# A nanobody against a CHAT domain-containing protein, swap by swap

The target is a CHAT domain-containing protein from Hyellaceae.

Target sequence: MATSRVDLLNPNPHTAYFSTIILEDRTAVIVNFPGGKTKIVWHKNKGKAAVTQEINQFRRGLENFYTQFDLALGQNLYRWLIQPFAKDLQQEQITTLVFIQDGLLRSIPMAALHDGKQFLIQKYAIALPLV

Starting nanobody, numbered straight along the chain: EVQLQESGGGLVQAGGSLRLSCAASGRTSDIVKNGWFRQAPGKEREFVAEIFVSNDGTYYADSVKGRFTISRDNAKNTVYLQMNSLKPEDTAVYYCAADEDYDDDYDYWGQGTQVTVSS

This is the structural model for those sequences.
Amino acid sequence: MATSRVDLLNPNPHTAYFSTIILEDRTAVIVNFPGGKTKIVWHKNKGKAAVTQEINQFRRGLENFYTQFDLALGQNLYRWLIQPFAKDLQQEQITTLVFIQDGLLRSIPMAALHDGKQFLIQKYAIALPLV
Amino acid sequence: EVQLQESGGGLVQAGGSLRLSCAASGRTSDIVKNGWFRQAPGKEREFVAEIFVSNDGTYYADSVKGRFTISRDNAKNTVYLQMNSLKPEDTAVYYCAADEDYDDDYDYWGQGTQVTVSS
Repeated sequence: MATSRVDLLNPNPHTAYFSTIILEDRTAVIVNFPGGKTKIVWHKNKGKAAVTQEINQFRRGLENFYTQFDLALGQNLYRWLIQPFAKDLQQEQITTLVFIQDGLLRSIPMAALHDGKQFLIQKYAIALPLV
Repeated sequence: EVQLQESGGGLVQAGGSLRLSCAASGRTSDIVKNGWFRQAPGKEREFVAEIFVSNDGTYYADSVKGRFTISRDNAKNTVYLQMNSLKPEDTAVYYCAADEDYDDDYDYWGQGTQVTVSS
């Protein structure tokens, strides 16, 4: 068994770490894969106001559960938070997603995101570390 | 640069079908998603469908769900829009689009192909 500084950066070979940086005019989604690989995707039309509005719409949809839950709201979040990394997640054989969320996104149950076929929790184990 | 060329438009009766094609040429290896948009006279261009290269994930406008299907042929660098059960309100110029960044905008656009659905 070998322990090294590389092992401490991302010790689980099947875990990806997601984080976000939300700015006034754009948001970065940052993913750390096993072995220290990092990928960053910028969304130029997802500034703080736009993200806040989308989060509020999604939360209202969840609160109205007694009516029809609209999967489209969870698909819209999946489209920009997860979809850009789907190939990398498959290629790295990721089974666990850890979300290190900006305060705005902390109110979203990531398990309820939907790719059009299934919920995120149906494909991945999902963890929210206490930071 | 990426160049996009639509084909397959034309005149069709309501209830009929058309298949649009979008051939991509140039530096196509960085394309991450493809889309179709349409613009009817006097209206703003609207989203129709998109497909992501990484997992063939598809997204549709509510007005076309169940009737239209977007697909890709990776070997031919070609994107298709199969349009079934066409209605007069589907009449528009249809544009294919391609993107290299996963943002909500599309970087490259075709010149458009006319689809006319007669009642």

Every structure here is computed, not measured, and so is every verdict on binding, which rests on how a structure-prediction model rates the interface.

## D103F

Take D103, in the binder's CDR3. It only grazes the target's W42 and K44. Suppose we trade this small acid for a large aromatic ring: does D103F confer improved recognition of the target? No, recognition is predicted to worsen, and D103 stays. The model can no longer place the interface with confidence, so there are no new contacts to read. A plausible reason is that the swap removes a negative charge beside a lysine.

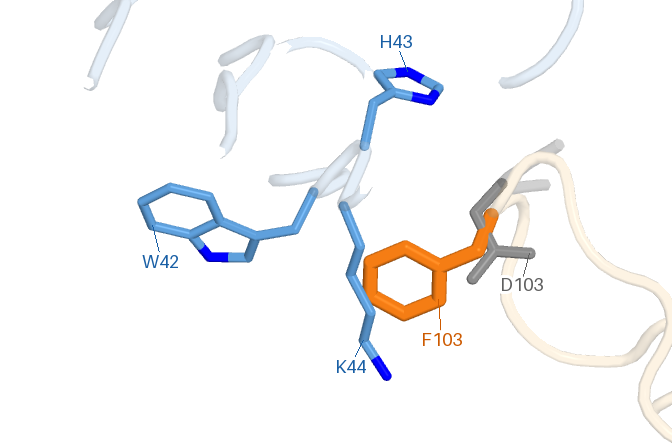
D103F, with the variant laid onto the earlier design's pose, near W42, H43 and K44 of the target; the old side chain is gray, the new one orange and the target's residues blue. Dashes in these pictures mark polar contacts in a single prediction; only those that persist from model to model count as bonds in the text.

## Y102F/D104S

Now two CDR3 swaps at once. Y102 packs against the target's P84, and D104 forms a salt bridge with the target's R79. If Y102F/D104S went into the binder, would the complex be more or less stable? Less stable, by prediction, so the working design is unchanged. No reliable arrangement emerges for either new residue. Serine cannot carry the charge that paired with R79, which may be part of the trouble, but the pair was tried together and the blame can't be divided.

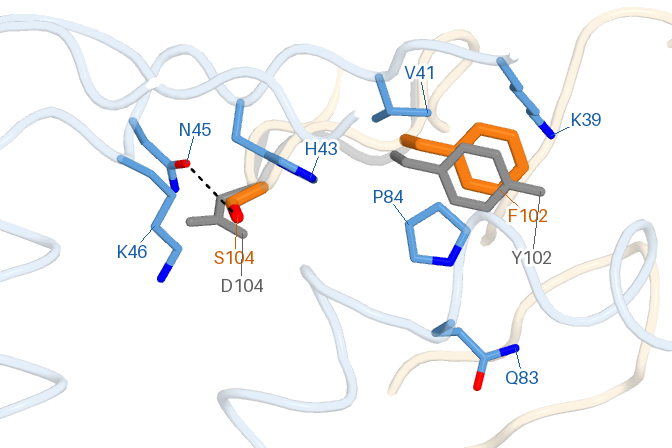
Y102F and D104S, shown with K39, V41, H43, N45, K46, Q83 and P84 of the target.

## E50Q/D105E

What about E50, in CDR2? It too forms a salt bridge with the target's R79. D105, in CDR3, has no steady contact with the target. Comment, then, on whether E50Q/D105E favours or disfavours binding. It is predicted to disfavour it, and both old residues stay. The model offers no dependable pose. Glutamine is close to glutamate in size but neutral, so a lost charge pairing with R79 is a reasonable suspect, though D105E came along with it.

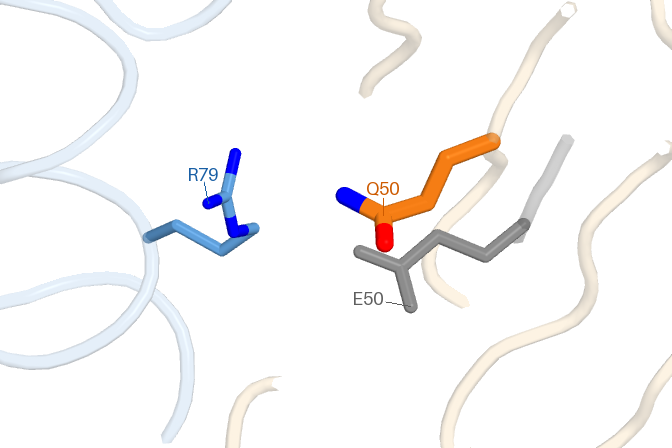
E50Q, shown with R79 of the target.

## E50R

Stay at position 50, where glutamate meets the target's R79, and reverse the charge. Could you give a verdict on E50R: a help, a hindrance, or neither? A hindrance, the prediction says, and E50 remains. Again the interface can't be placed with confidence. This swap stands alone, so the result belongs to position 50, and the likely reason is simple: arginine facing arginine is repulsion where there had been attraction.

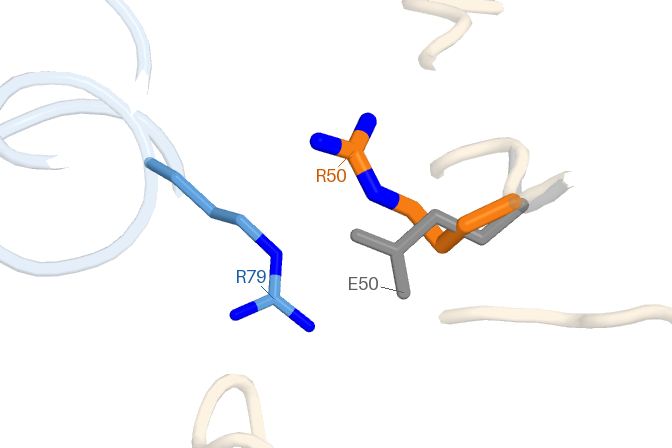
E50R, with the variant laid onto the earlier design's pose, near R79 of the target.

## F52Q/D104E

F52, in CDR2, lies against the target's R79 and Q83, while D104 holds its salt bridge with R79. Does F52Q/D104E confer improved recognition? No; recognition is expected to worsen, and the working design stands. The predicted pose is not trustworthy. D104E keeps the negative charge but lengthens the side chain, and F52Q gives up an aromatic surface for a polar one. Either could be at fault, and this step can't say which.

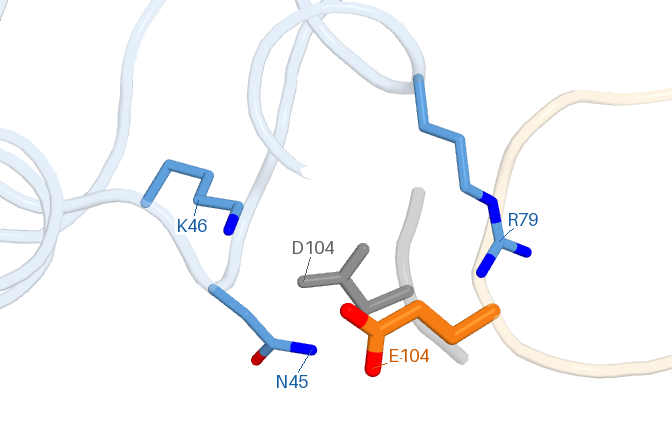
D104E, shown with N45, K46 and R79 of the target.

## S54D/D99N

S54, in CDR2, rests against the target's K87. D99, in CDR3, makes no steady contact with the target. If S54D/D99N went into the binder, would the complex be more or less stable? More stable, by prediction, and both swaps enter the working design. D54 still packs on K87 and now forms a salt bridge with it, as an acid beside a lysine well might. Elsewhere, the binder's Y102 now also packs on V41, and its D103 pairs with K44. N99 still touches nothing steadily, so its share in the gain is unknown.

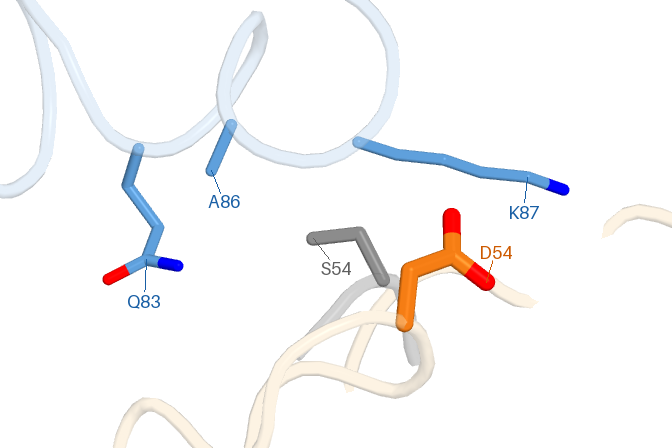
S54D, shown with Q83, A86 and K87 of the target.

## D56Y/Y59H

Two more CDR2 positions. D56 scarcely meets the target's K117; Y59 packs on R79 and hydrogen-bonds to Q83. Does D56Y/Y59H favour or disfavour binding? It is predicted to disfavour it strongly, so neither swap is carried forward. No believable pose remains. Histidine is smaller than tyrosine and has no phenol group, so it may serve R79 and Q83 poorly, but D56Y could also be to blame.

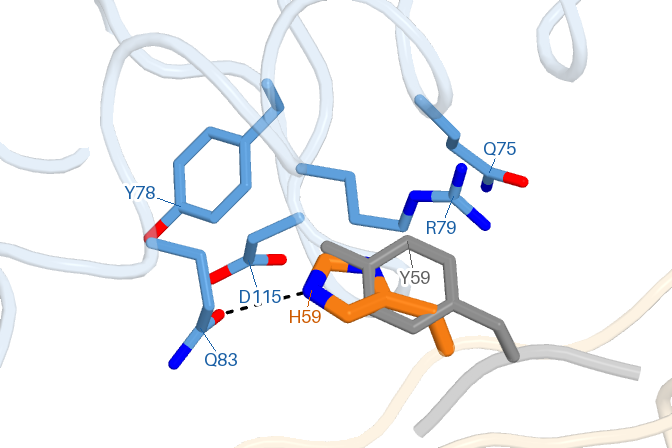
Y59H, shown with Q75, Y78, R79, Q83 and D115 of the target.

## Y102I

In the working design, the binder's Y102 packs on the target's V41 and P84. Here is a swap from an aromatic residue to a branched aliphatic one. What is the verdict on Y102I: a help, a hindrance, or neither? A serious hindrance, by prediction, and Y102 stays. The model finds no pose it can stand behind. Isoleucine is greasy enough for valine and proline, so polarity alone doesn't explain the result; perhaps tyrosine's greater size matters in this setting.

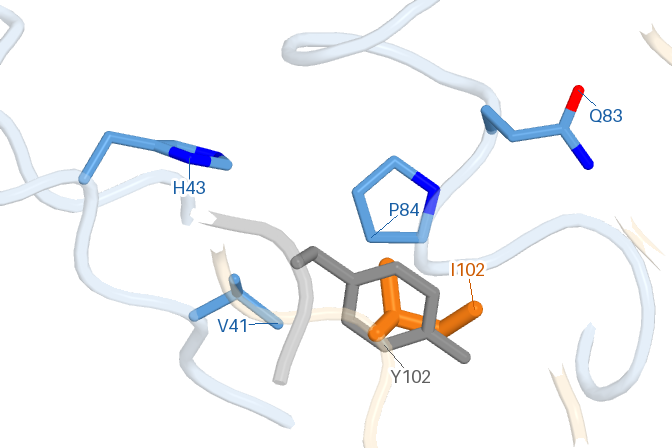
Y102I, shown with V41, H43, Q83 and P84 of the target.

## D54E/G57R

D54 packs on the target's K87 and pairs with its charge. G57, also in CDR2, just brushes Q83. Does D54E/G57R confer improved recognition? No, recognition is predicted to worsen badly, and the working design is unchanged. Confidence in the pose is lost. Glutamate keeps the charge, so charge at 54 is not the obvious culprit. Arginine adds bulk and a positive charge near a lysine-bearing surface, which may hurt, but the two effects aren't separated.

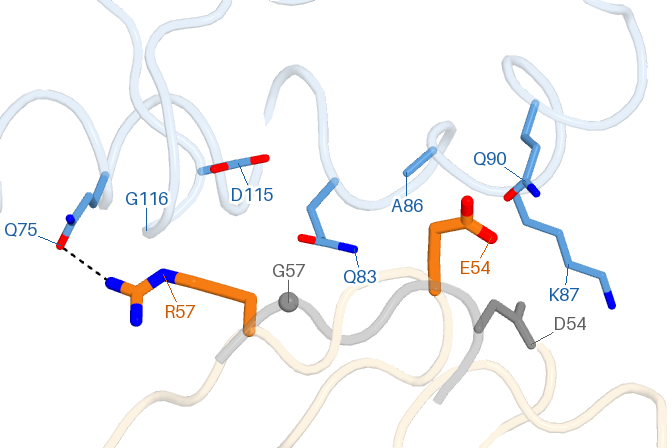
D54E and G57R, shown with Q75, Q83, A86, K87, Q90, D115 and G116 of the target.

## F52Y

Return to F52, which packs on the target's R79 and Q83, and add just a hydroxyl. If F52Y went into the binder, would the complex be more or less stable? Less stable, by prediction, so F52 stays. This time there is a pose to read. Y52 keeps Q83 but loses R79. The binder's D104 also loses its salt bridge with R79, its D103 loses the one with K44, and K33 is no longer close to R79. Perhaps the added polarity sits poorly here; the lost charge pairs certainly fit the result.

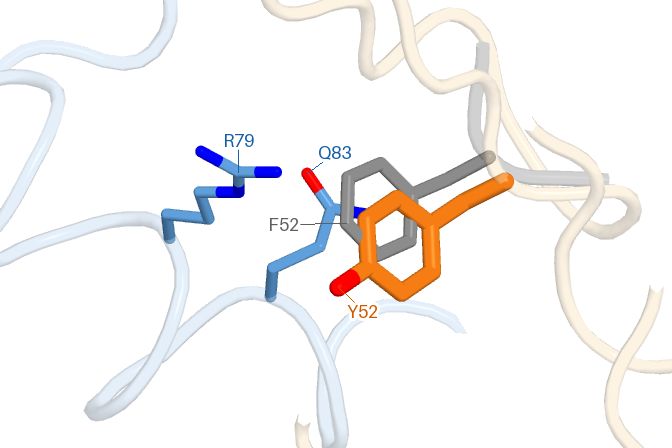
F52Y, shown with R79 and Q83 of the target.

## N55D/G57N

N55, in CDR2, hydrogen-bonds to the target's Q83, and G57 hardly reaches that same residue. Does N55D/G57N favour or disfavour binding? It is predicted to favour it, and both swaps join the working design. D55 keeps the bond to Q83. N57 packs on Q83, hydrogen-bonds to it, and makes another hydrogen bond to the backbone of D115. The binder's T58 gains a backbone hydrogen bond to Q75, while D103 loses its salt bridge with K44. Asparagine offers a polar side chain where glycine has none, a likely source of the new contacts, although the two swaps were not tested apart.

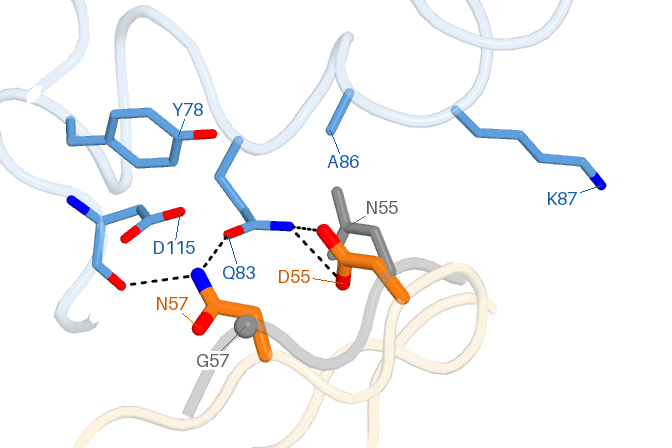
N55D and G57N, shown with Y78, Q83, A86, K87 and D115 of the target.

## D54S

D54 still packs on the target's K87 and forms a salt bridge with it. What is the verdict on removing that charge with D54S: a help, a hindrance, or neither? A help, the prediction says, and serine goes into the working design. S54 keeps the packing on K87 but not the salt bridge, while the binder's D103 regains its own with K44. That exchange may balance the charges, but the contacts don't fully explain a gain. They do show that one more salt bridge is not automatically an improvement.

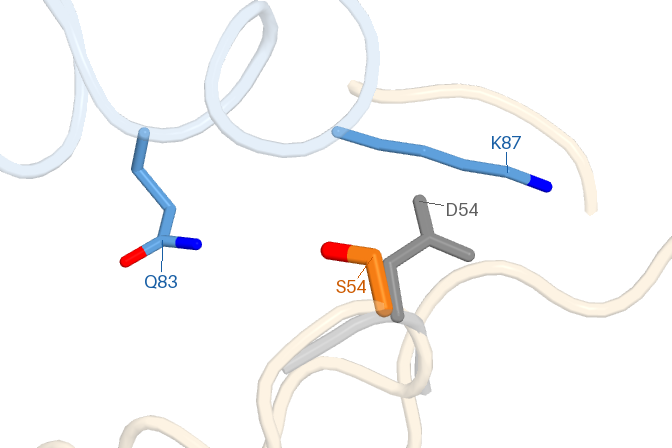
D54S, shown with Q83 and K87 of the target.

## Y102I, with D55 and N57 in place

The binder's Y102 packs on the target's V41 and P84, as it did when this swap was first tried, but CDR2 has changed since. Does Y102I now confer improved recognition? Yes, recognition is predicted to improve, and I102 is carried forward. It packs on K39, V41 and P84, a sensible match between greasy surfaces. N57 now packs on D115 and hydrogen-bonds to K117, giving up its bond to the D115 backbone, and D55 adds a backbone hydrogen bond to K117. On the debit side, D103 loses K44 and D104 loses its packing on N45. The same swap gets opposite predictions in two settings, so its value depends on its surroundings.

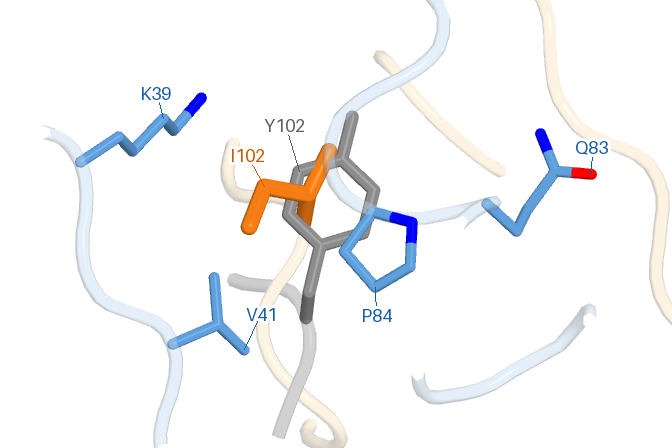
Y102I, shown with K39, V41, Q83 and P84 of the target.

## N57Y/D104N

N57 now hydrogen-bonds to the target's Q83 and K117 and packs on Q83 and D115. D104 hydrogen-bonds to H43. If N57Y/D104N went into the binder, would the complex be more or less stable? Far less stable, by prediction, and the working design holds. No pose can be trusted. Tyrosine is much bulkier than asparagine, and D104N removes a charge; either may matter, and the step doesn't tell them apart.

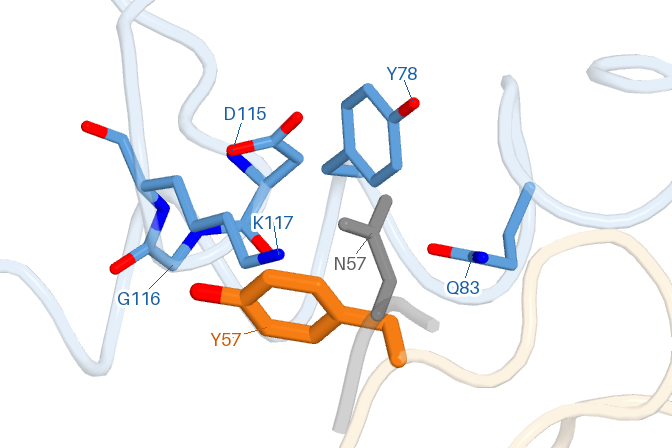
N57Y, shown with Y78, Q83, D115, G116 and K117 of the target.

## D56S/N57Q

Keep the amide at 57 but lengthen its side chain, and change its neighbour too. D56 barely meets the target's K117; N57 has its bonds to Q83 and K117 and its packing on Q83 and D115. Does D56S/N57Q favour or disfavour binding? It is predicted to disfavour it strongly, and neither swap is kept. Q57 still packs on Q83 and D115 and bonds to the D115 backbone, but its hydrogen bonds to Q83 and K117 are gone. S56 has no steady contact, D55 loses its backbone bond to K117, and I102 loses K39. D105 does gain a salt bridge with K44. The extra length at 57 may cost those bonds, though D56S could contribute.

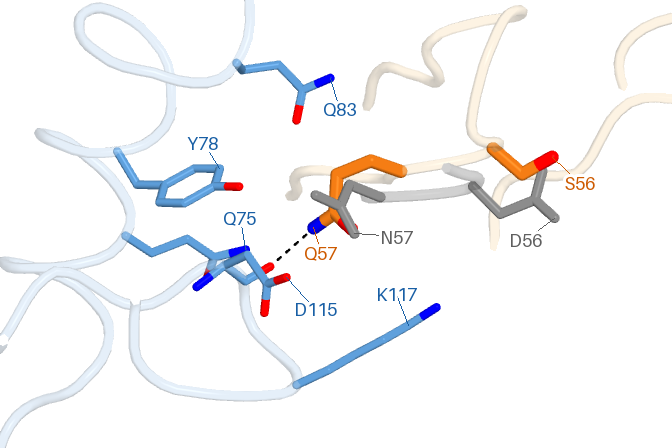
N57Q and D56S, shown with Q75, Y78, Q83, D115 and K117 of the target.

## Y59F

Y59 packs on the target's Q75, R79 and Q83 and hydrogen-bonds to Q83. Take away only its hydroxyl. What is the verdict on Y59F: a help, a hindrance, or neither? A hindrance, by prediction, so Y59 stays. F59 packs on Y78, R79 and Q83, but phenylalanine cannot make the hydrogen bond to Q83, and that is the likeliest cost. Nearby, D55 loses its backbone bond to K117, and N57 trades its contacts with K117 and its packing on D115 for a hydrogen bond to the D115 backbone.

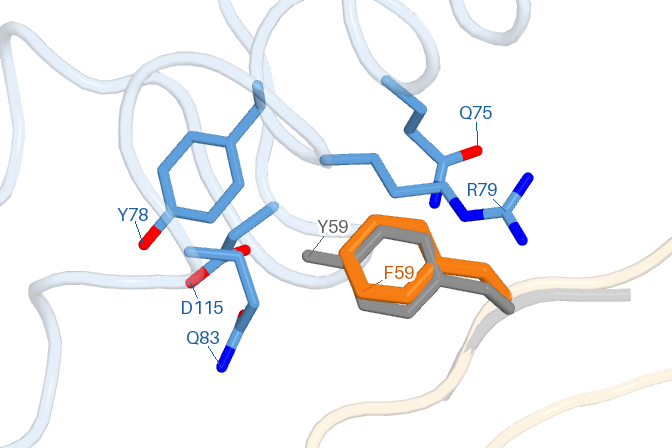
Y59F, shown with Q75, Y78, R79, Q83 and D115 of the target.

## The design that stands

The best design overall is the one carrying D99N, N55D, G57N and Y102I relative to the start, with serine back at position 54. It is predicted to bind far better than the starting nanobody, though the model's confidence in its interface is only moderate.

Final sequence: EVQLQESGGGLVQAGGSLRLSCAASGRTSDIVKNGWFRQAPGKEREFVAEIFVSDDNTYYADSVKGRFTISRDNAKNTVYLQMNSLKPEDTAVYYCAANEDIDDDYDYWGQGTQVTVSS

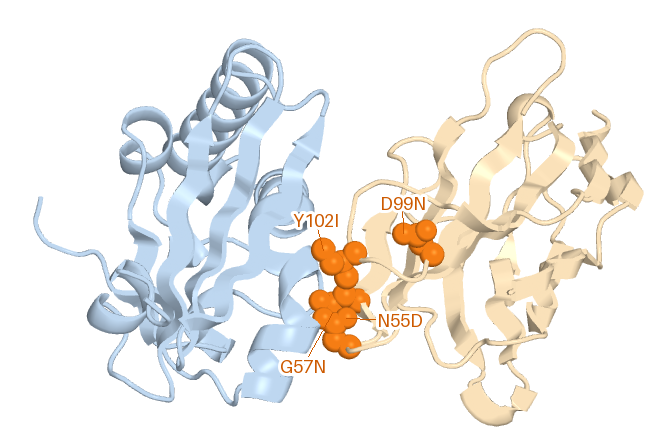
The whole final complex, with the target pale blue, the binder pale orange, and the side chains that differ from the start shown as orange spheres.

## What this target wants from a binder

What do the predictions favour? Above all, a well-fitted CDR2. Position 50 wants an acid facing the target's R79: arginine alone fails there, and neutral glutamine fails in company with another swap. Position 52 wants phenylalanine, since even tyrosine is predicted to be worse. Position 59 wants tyrosine, with both its ring and its hydroxyl; phenylalanine alone falls short.

Position 57 appears to want a compact polar residue, asparagine, reaching Q83 and K117. Arginine, tyrosine and glutamine all do badly there, though always alongside a second swap. Aspartate at 55 arrived together with N57, so its own worth is unproven. At 54, small serine against K87 is favoured in the later design; aspartate came in with an earlier gain, but its salt bridge proved dispensable.

In CDR3, position 102 wants a greasy residue against V41 and P84. Isoleucine suits only once the rest of the interface is ready for it. Aspartate is the safer choice at 103, where phenylalanine fails, and at 104, where serine, glutamate and asparagine each fail in a pair. N99 touches nothing steadily, so its role stays open.

What should be avoided? Positive charge facing R79, bulk or extra length at 57 and, more tentatively, the loss of acids near the target's lysines and R79. And a swap that fails in one setting may deserve another look when its neighbours change.